The target was the cytidyltransferase-like domain-containing protein from the Parcubacteria group.

Target sequence: MTPVNLHPKTSNVERLKTVLVFGVFDLLHPGHIFFLEQARRYGDHLVVVVCRDDRAENSKGRRPVLSLEERLELIRALKSVDEAVPGDAPGEWSIITRYQPNIICLGFDQSTDRPEIQQQISALPQTPKIIKLPRRNGKELSSSILRRRLLD

Starting minibinder sequence: MTDEERKESFRENSEEVLKELLKHMEKDPKKFEGVGKAYLKKIDEFGPPNSEDYQKLIERLEKLVEKL

Co-folded model of the target and the binder:
């Protein structure tokens, strides 16, 4: 959507690129913020898909410190984030086809290799560009570091 | 997880996050204003700090957000 401005509005729709990212984003820290800022630079509209509590617990072995709604609240407080939404409910595989991203940005430990994700990508009118983003100094407060603290 | 266990976990883990976050906020306060305010809201909701070091971090965060 083109904001109100003093210039002609022609072809603005053609320049809008949606970037999609995924994560748990428990206790938003500088590493998360760096990642989201880098992702935002690849497009005009950043949609952050925030993992539901049950999926986070199954994949990480522990429930997040913050609830899904609390994690969404923190993510939505970032200027680089245009939308933050819950991920698919169990058994649903629709988030990528719903948002039709032009670009998917992945963290170091993420991939799109799952068949269900590949099926969504193949259903898109245009194949999104897949970009893996680098780590930064904020990595020190990653989920693995926080998990070690909880084990003490 | 009980509500009290969740609150304690937040207090323990947010201290480390705040230490690192404040380094970045002090360099670019306007960039981090929204996150700072959201963290202050959660800190208030979850109850008082559990350590002197944590209280000092909260005071630094409050001072930064107040100036914006």
């Amino acid at each position: 959507m083109t904001p109100v401005n003093l210039h002609p509005k022609t072809s603005n729709v053609e320049r809008l690129k949606t970037v999609l990212v995924f994560g748990v984003f428990d206790l938003l820290h500088p590493g998360h913020i760096f990642f989201l800022e880098q992702a935002r630079r690849y497009g005009d509209h950043l949609v952050v898909v925030v993992c539901r509590d049950d999926r986070a617990e199954n994949s990480k072995g522990r429930r997040p410190v913050l609830s899904l709604e609390e994690r969404l609240e923190l993510i939505r407080a970032l200027k680089s984030v245009d939308e933050a939404v819950p991920g698919d409910a169990p058994g649903e595989w629709s988030i990528i086809t719903r948002y039709q991203p032009n670009i998917i940005c992945l963290g170091f430990d993420q991939s799109t290799d799952r068949p269900e994700i590949q099926q969504q990508i193949s259903a898109l009118p245009q194949t999104p560009k897949i970009i893996k983003l680098p780590r930064r100094n904020g990595k020190e407060l990653s989920s693995s570091i926080l998990r070690r603290r909880l084990l003490d | 997880m009980t509500d009290e266990e969740r609150k304690e976990s937040f207090r323990e883990n947010s201290e480390e996050v705040l230490k690192e976050l404040l380094k970045h906020m002090e360099k670019d306060p306007k960039k981090f204003e929204g996150v700072g305010k959201a963290y202050l809201k959660k800190i208030d909701e979850f109850g008082p700090p559990n350590s002197e070091d944590y209280q000092k971090l909260i005071e630094r965060l409050e001072k930064l957000v107040e100036k914006l």

All structures and binding changes described here were computational predictions, not measurements.

## Trial 1: F32W and A38I

Both mutations fell in the binder's second helix, where Phe32 rested against target Ile33 and Ala38 only grazed target Leu74 and Ala77. Together they lowered predicted binding relative to the starting design, which remained the working design.

Trp32 reached target Leu78 as well as Ile33, and Ile38 met target Glu73 and Leu74. However, binder Ser9, Phe10 and Val35 each lost a contact. The added bulk may have disturbed the fit between the helices and the target, though neither mutation could be blamed individually.

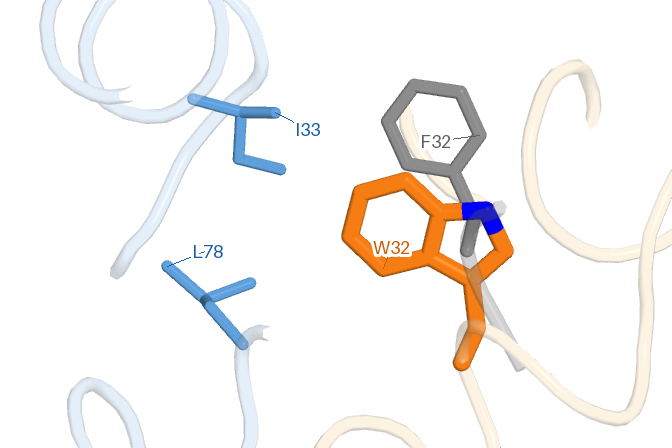
F32W beside target Ile33 and Leu78, with the old side chain in gray, the new one in orange and target residues in blue. Only one of the repeated predictions is pictured each time, with dashes for its possible hydrogen bonds; the text goes by what most predictions agree on, which may be fewer bonds.

## Trial 2: E45R and F46G

Near the end of the second helix, binder Glu45 lay close to the like charge of target Glu70, and Phe46 leaned on that same residue. For this variant, predicted affinity fell sharply, and the pair was dropped.

Neither new residue could be placed reliably against the target. Glycine removes the aromatic ring and tends to destabilize helices, which may have mattered, but F46G was not isolated from the charge reversal.

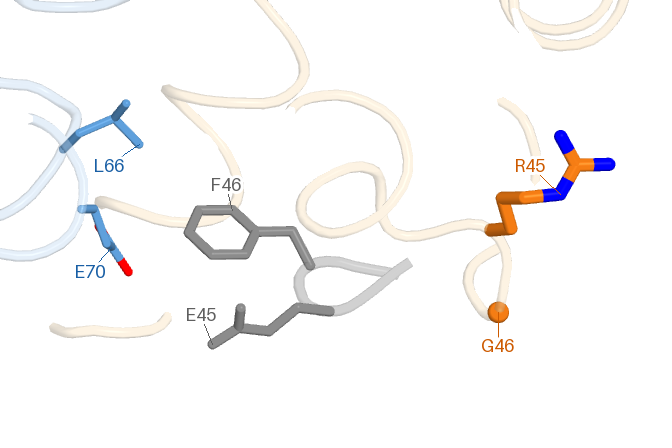
F46G and E45R near target Leu66 and Glu70, with the variant overlaid on the earlier design's pose.

## Trial 3: S9I

Ser9, in the binder's first helix, lay against target Val65. With S9I, predicted binding held steady, and serine was retained.

Ile9 touched the same valine and found no additional partner, so the larger hydrophobic side chain apparently had little to offer here.

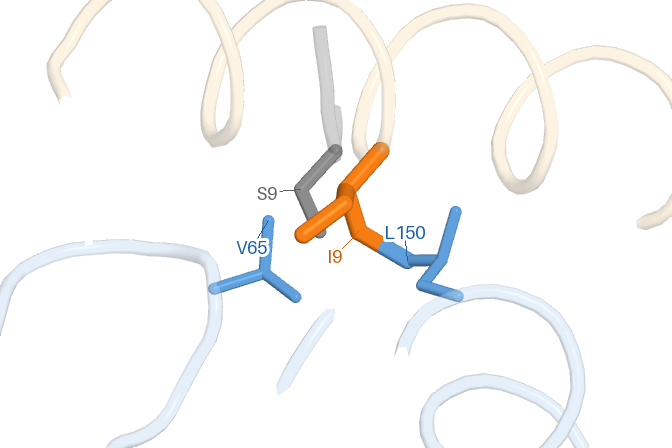
S9I with target Val65 and Leu150.

## Trial 4: K31R

Lys31, early in the binder's second helix, lay along target Glu37 and formed a salt bridge with it. When it became arginine, modelled binding got better, and K31R entered the working design.

Arg31 kept the salt bridge and packed against target Phe34. Binder His24 also gained contact with Phe34, while Val35 lost target Leu28. Arginine's flat, positively charged guanidinium group suits both carboxylates and aromatic rings, which probably helped at a spot offering both.

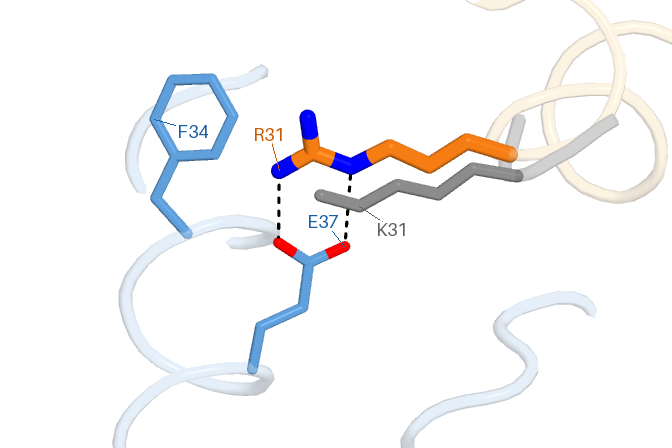
K31R with target Phe34 and Glu37.

## Trial 5: E20D and V35L

In the working design, first-helix Glu20 touched target Pro30, and second-helix Val35 touched target Leu78. The two mutations raised predicted binding, and both were carried forward alongside K31R.

Asp20 stayed on Pro30, while Leu35 spread across target Leu28, His29, Ile33 and Leu78. Binder Asn13, Arg31 and Phe32 each picked up a contact, and Lys42 lost one. Leucine's longer reach plausibly filled this largely hydrophobic patch better, but the shorter acid at position 20 could also have contributed.

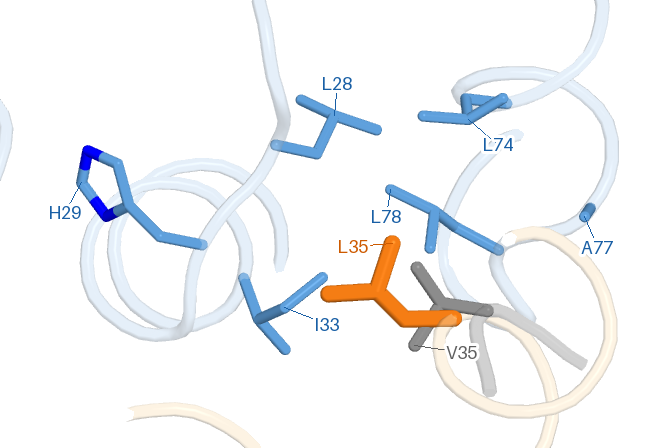
V35L among target Leu28, His29, Ile33, Leu74, Ala77 and Leu78.

## Trial 6: N13E

Binder Asn13, in the first helix, sat against target Val65. For the N13E variant, predicted affinity stayed level with the working design, and the mutation was not kept.

Glu13 formed a salt bridge with target Arg62 and traded Val65 for Leu150. Charge pairs exposed to water often add little, since both partners are already well solvated, and that may have applied here.

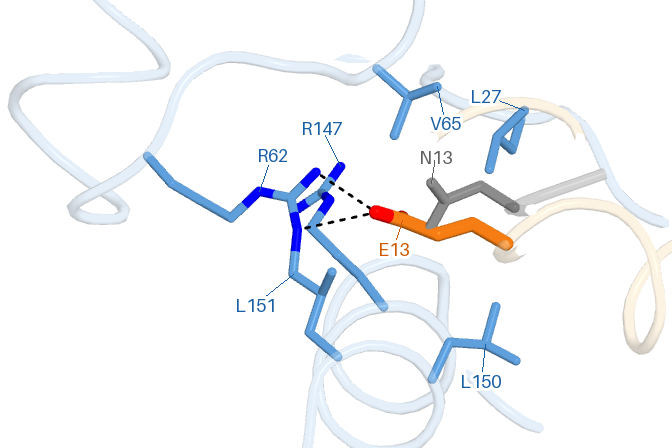
N13E with target Leu27, Arg62, Val65, Arg147, Leu150 and Leu151.

## Trial 7: N13E and F32Y

This trial replaced both Asn13, the binder's contact with target Val65, and Phe32, which by now touched target Pro30, Ile33 and Phe34. With the pair, computed binding was about unchanged, and neither was adopted.

Glu13 again paired with target Arg62, this time keeping Val65. Tyr32 held Pro30 and Ile33, but it lost target Phe34, as did binder His24 and Arg31. Since N13E alone had been neutral, the tyrosine seemed to be tolerated too.

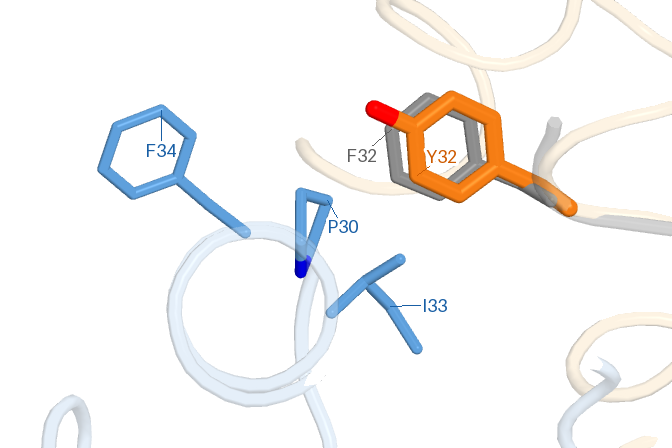
F32Y with target Pro30, Ile33 and Phe34.

## Trial 8: A38F

Binder Ala38 now packed against target Leu74. With phenylalanine in its place, predicted binding got worse, so alanine stayed.

The ring touched target Leu66 as well as Leu74, but binder Phe10 lost Leu66, Asn13 lost target Val65, and Arg31 stopped packing along target Glu37. A large side chain here probably acted as a wedge, adding local contact at the expense of the wider fit.

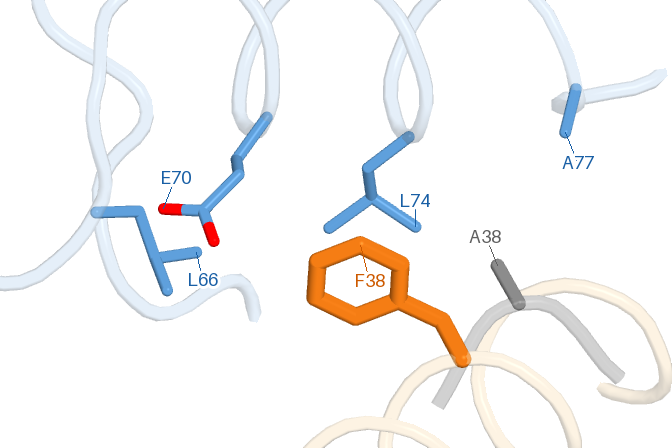
A38F with target Leu66, Glu70, Leu74 and Ala77.

## Trial 9: G34P

Gly34, in the binder's second helix, made only slight contact with target Ala77. G34P brought predicted binding down and was discarded.

Pro34 reached target Lys79, while binder Phe10 lost target Leu66 and Leu35 lost target Leu78. Proline restricts the backbone and cannot donate a helical hydrogen bond, so it may have nudged the helix away from these hydrophobic partners.

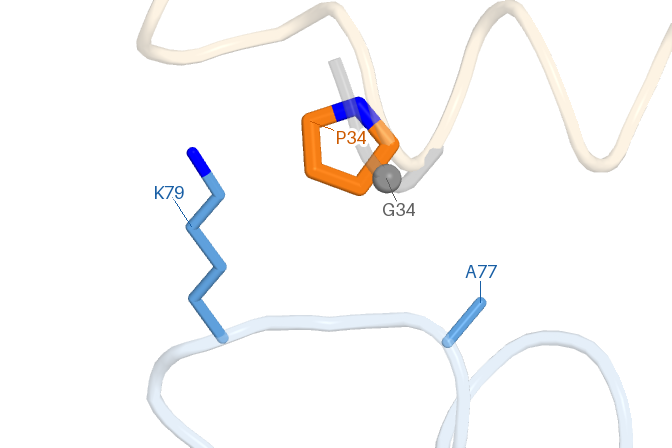
G34P with target Ala77 and Lys79.

## Trial 10: S9I

S9I was tried again, now on the working design, where Ser9 only brushed target Val65. This time predicted affinity fell, and serine was kept.

Ile9 packed against Val65 and no other contacts changed, leaving the decline unexplained. The same mutation had been neutral on the starting design, so its effect may have depended on the rest of the binder.

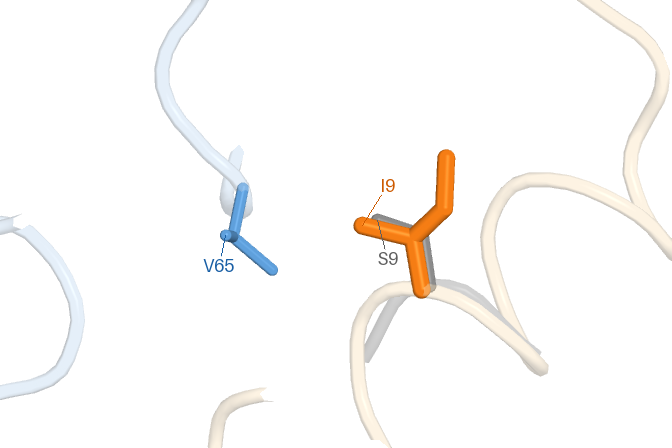
S9I beside target Val65.

## Trial 11: F32Y

Here F32Y came alone, replacing the binder ring that lay against target Pro30, Ile33 and Phe34. Modelled binding held steady, and the working design kept phenylalanine.

As in trial 7, binder residues 24, 31 and 32 all lost target Phe34, while Tyr32 retained Pro30 and Ile33. Binder Asn13 gained a hydrogen bond to target Arg149. Either ring seemed adequate, and the Phe34 contacts did not appear indispensable.

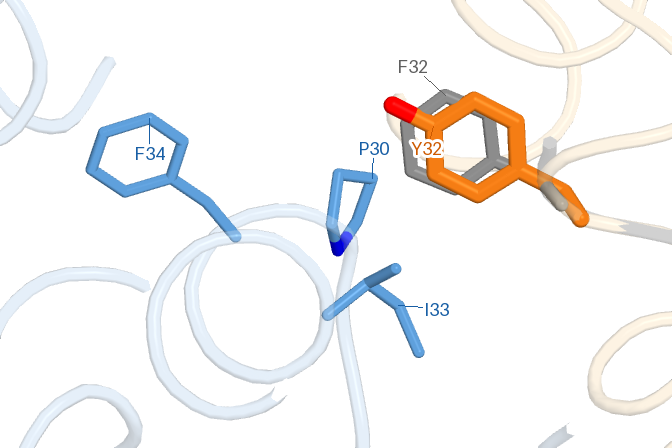
F32Y against target Pro30, Ile33 and Phe34.

## Trial 12: N13E and G34P

These mutations replaced binder Asn13, on target Val65, and Gly34, at the edge of target Ala77. Predicted binding stayed where it was, and the working design did not change.

Glu13 bridged to target Arg62 while holding Val65, and Pro34 touched target Lys79. The hydrophobic contacts lost with G34P alone survived. Glu13 may have steadied the pose enough to offset the proline, although it had brought no gain by itself.

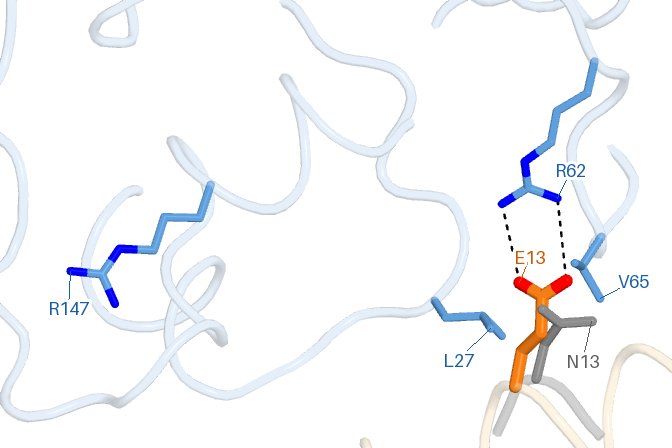
N13E near target Leu27, Arg62, Val65 and Arg147.

## Trial 13: V17I

Val17, in the binder's first helix, rested on target His29. V17I left predicted binding flat and was not carried forward.

Ile17 kept His29 and added target Leu27, which binder Asn13 also reached, and binder Glu33 formed a salt bridge with target Lys79. Meanwhile, binder Phe10 and Asn13 lost target Val65, and Tyr39 lost target Leu74. The gains and losses may have roughly cancelled.

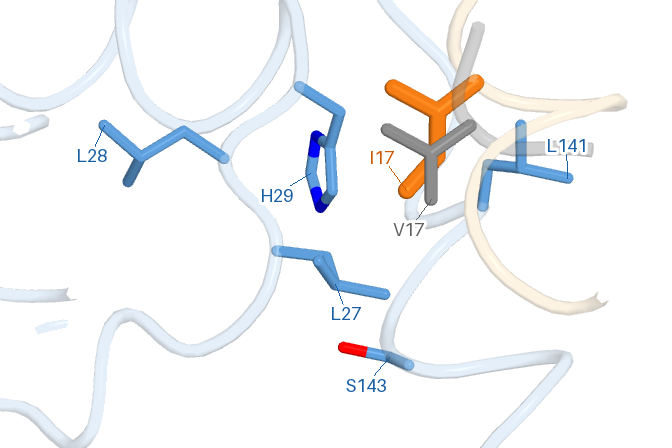
V17I with target Leu27, Leu28, His29, Leu141 and Ser143.

## Trial 14: A38F and E59K

Binder Ala38 touched target Leu74, whereas Glu59, in the third helix, had no consistent target partner. For the double variant, predicted affinity fell, and both mutations were dropped.

Lys59 likewise made no stable contact. Phe38 again met target Leu66 and Leu74, and binder Phe10 and Asn13 again lost Leu66 and Val65, respectively. The resemblance to trial 8 pointed to the phenylalanine as the likely cause.

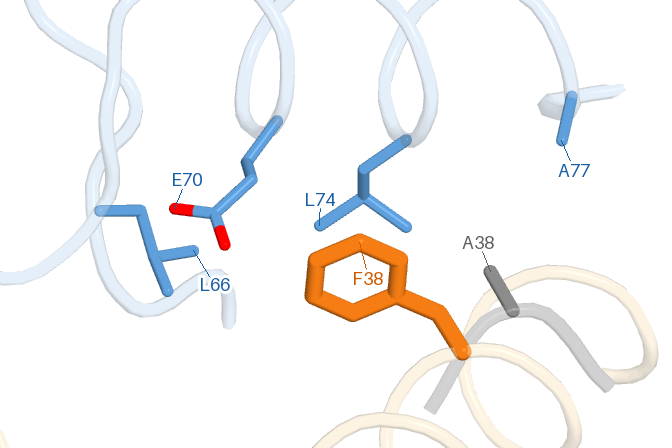
A38F among target Leu66, Glu70, Leu74 and Ala77.

## Trial 15: D20Q

Binder Asp20 sat against target Pro30. With D20Q, predicted binding weakened greatly, and aspartate stayed.

Gln20 still touched Pro30. Binder His24 and Arg31 lost target Phe34, but they had also done so with F32Y at no evident cost, so the contacts did not account for a drop this large. Glutamine is as long as the original glutamate, which hinted that aspartate's shortness, perhaps together with its charge, suited this position.

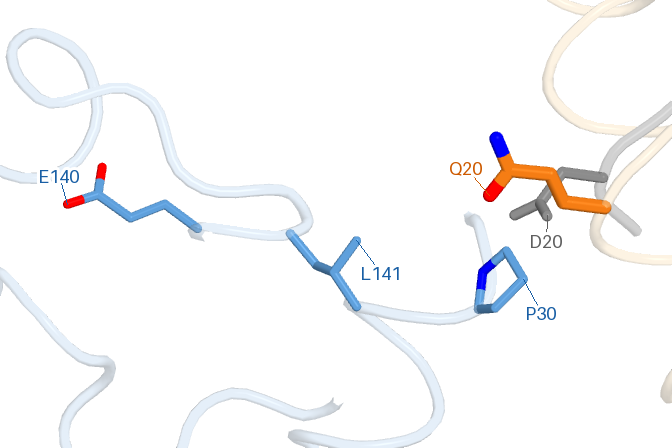
D20Q with target Pro30, Glu140 and Leu141.

## Trial 16: E45R

In the working design, binder Glu45 lay near another acid, target Glu73. When its charge was reversed by E45R alone, computed binding got worse, and the mutation was set aside.

Arg45 formed a salt bridge with Glu73. Binder Lys42, however, gave up its salt bridge to target Glu70, instead hydrogen bonding to that residue's backbone and packing on target Leu66 and Leu74. The new charge pair may have displaced a more useful one.

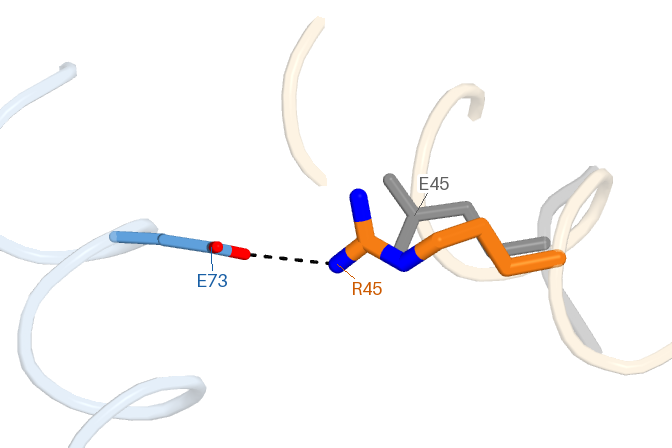
E45R beside target Glu73.

## Trial 17: G34F

This mutation put a large ring at binder Gly34, which had scarcely reached target Ala77. Predicted binding went down relative to the working design, so glycine remained.

Phe34 packed against target Leu74, Ala77 and Leu78, but the binder shifted on the target. Binder Phe10 lost target Leu66, Asn13 lost target Val65, and Arg31 no longer lay along target Glu37. There was probably too little room for the ring in the existing pose.

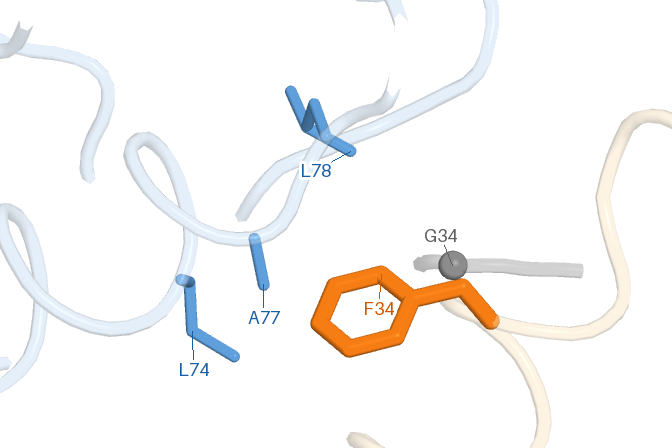
G34F with target Leu74, Ala77 and Leu78.

## Trial 18: A38M

Binder Ala38, against target Leu74, was replaced with the long, flexible methionine. Predicted affinity fell steeply, and alanine was retained.

Met38 touched target Leu74 and Ala77, but binder Phe10 lost both target Val65 and Leu66, and Asn13 lost Val65. As with isoleucine and phenylalanine, extra volume at position 38 came with lost contacts on the first helix, suggesting that flexibility could not make up for size.

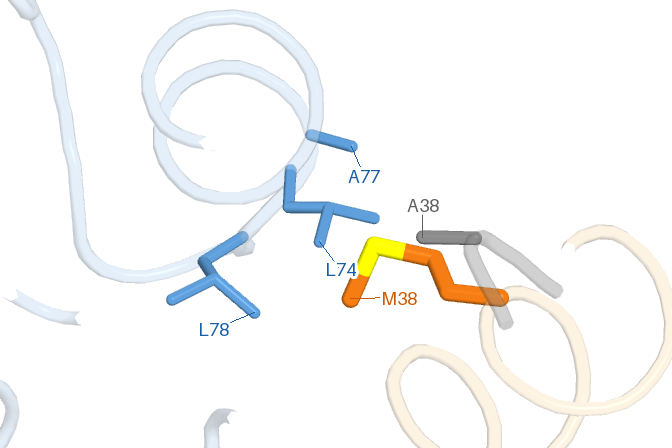
A38M with target Leu74, Ala77 and Leu78.

## Trial 19: L21A

Leu21, in the binder's first helix, made only marginal contact with target Pro30. With L21A, modelled binding weakened severely, and leucine was kept.

Ala21 remained just as marginal, but elsewhere binder Phe10 lost target Val65, Leu35 lost target Leu78, and Tyr39 lost target Leu74. These scattered losses suggested that Leu21 supported the binder's own helical packing, holding other side chains in position.

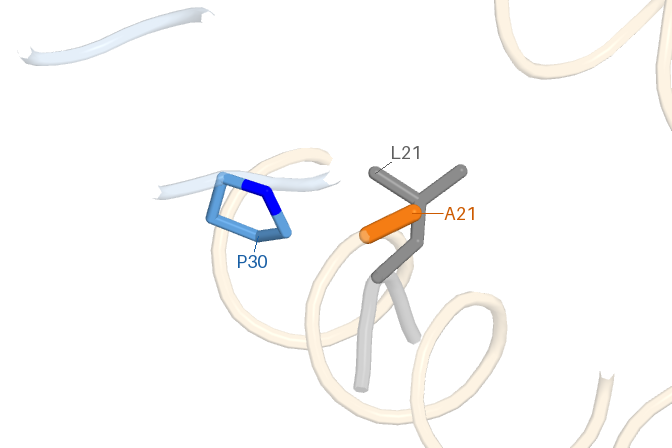
L21A near target Pro30.

## What the predictions favored

The best design came from trial 5. It carried E20D, K31R and V35L, was predicted to bind far better than the starting design, and had a confidently modelled interface.

Final sequence: MTDEERKESFRENSEEVLKDLLKHMEKDPKRFEGLGKAYLKKIDEFGPPNSEDYQKLIERLEKLVEKL

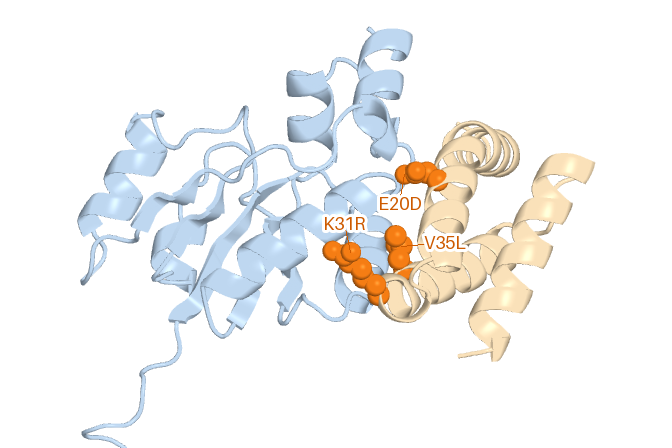
The whole final complex, with the target in pale blue, the binder in pale orange and the side chains that differ from the start as orange spheres.

The predictions favored a hydrophobic face built from the binder's first two helices. Phe10 covered target Leu27, Val65 and Leu66, and Val17 met target His29. An aromatic ring at position 32, either phenylalanine or tyrosine, lay on target Pro30 and Ile33. Leu35 filled the patch formed by target Leu28, His29, Ile33 and Leu78. Tyr39 packed against target Leu27, Leu28 and Leu74 and hydrogen bonded to the Leu28 backbone.

Around that face, the favored design met the target's acids with basic residues: Arg6 at Glu70, Lys42 at Glu70 and Glu73, and arginine in preference to lysine at position 31, beside Glu37 and Phe34. It also kept a short aspartate at binder position 20, against target Pro30, and a full-sized leucine at 21. New salt bridges from binder positions 13 and 45 brought no predicted gain.

The predictions argued against bulk at binder Gly34 and Ala38, where larger residues made contacts of their own but usually cost others elsewhere. They also disfavored isoleucine at position 9 in the improved design, glutamine at 20, alanine at 21, and arginine at 45, especially when combined with glycine at 46.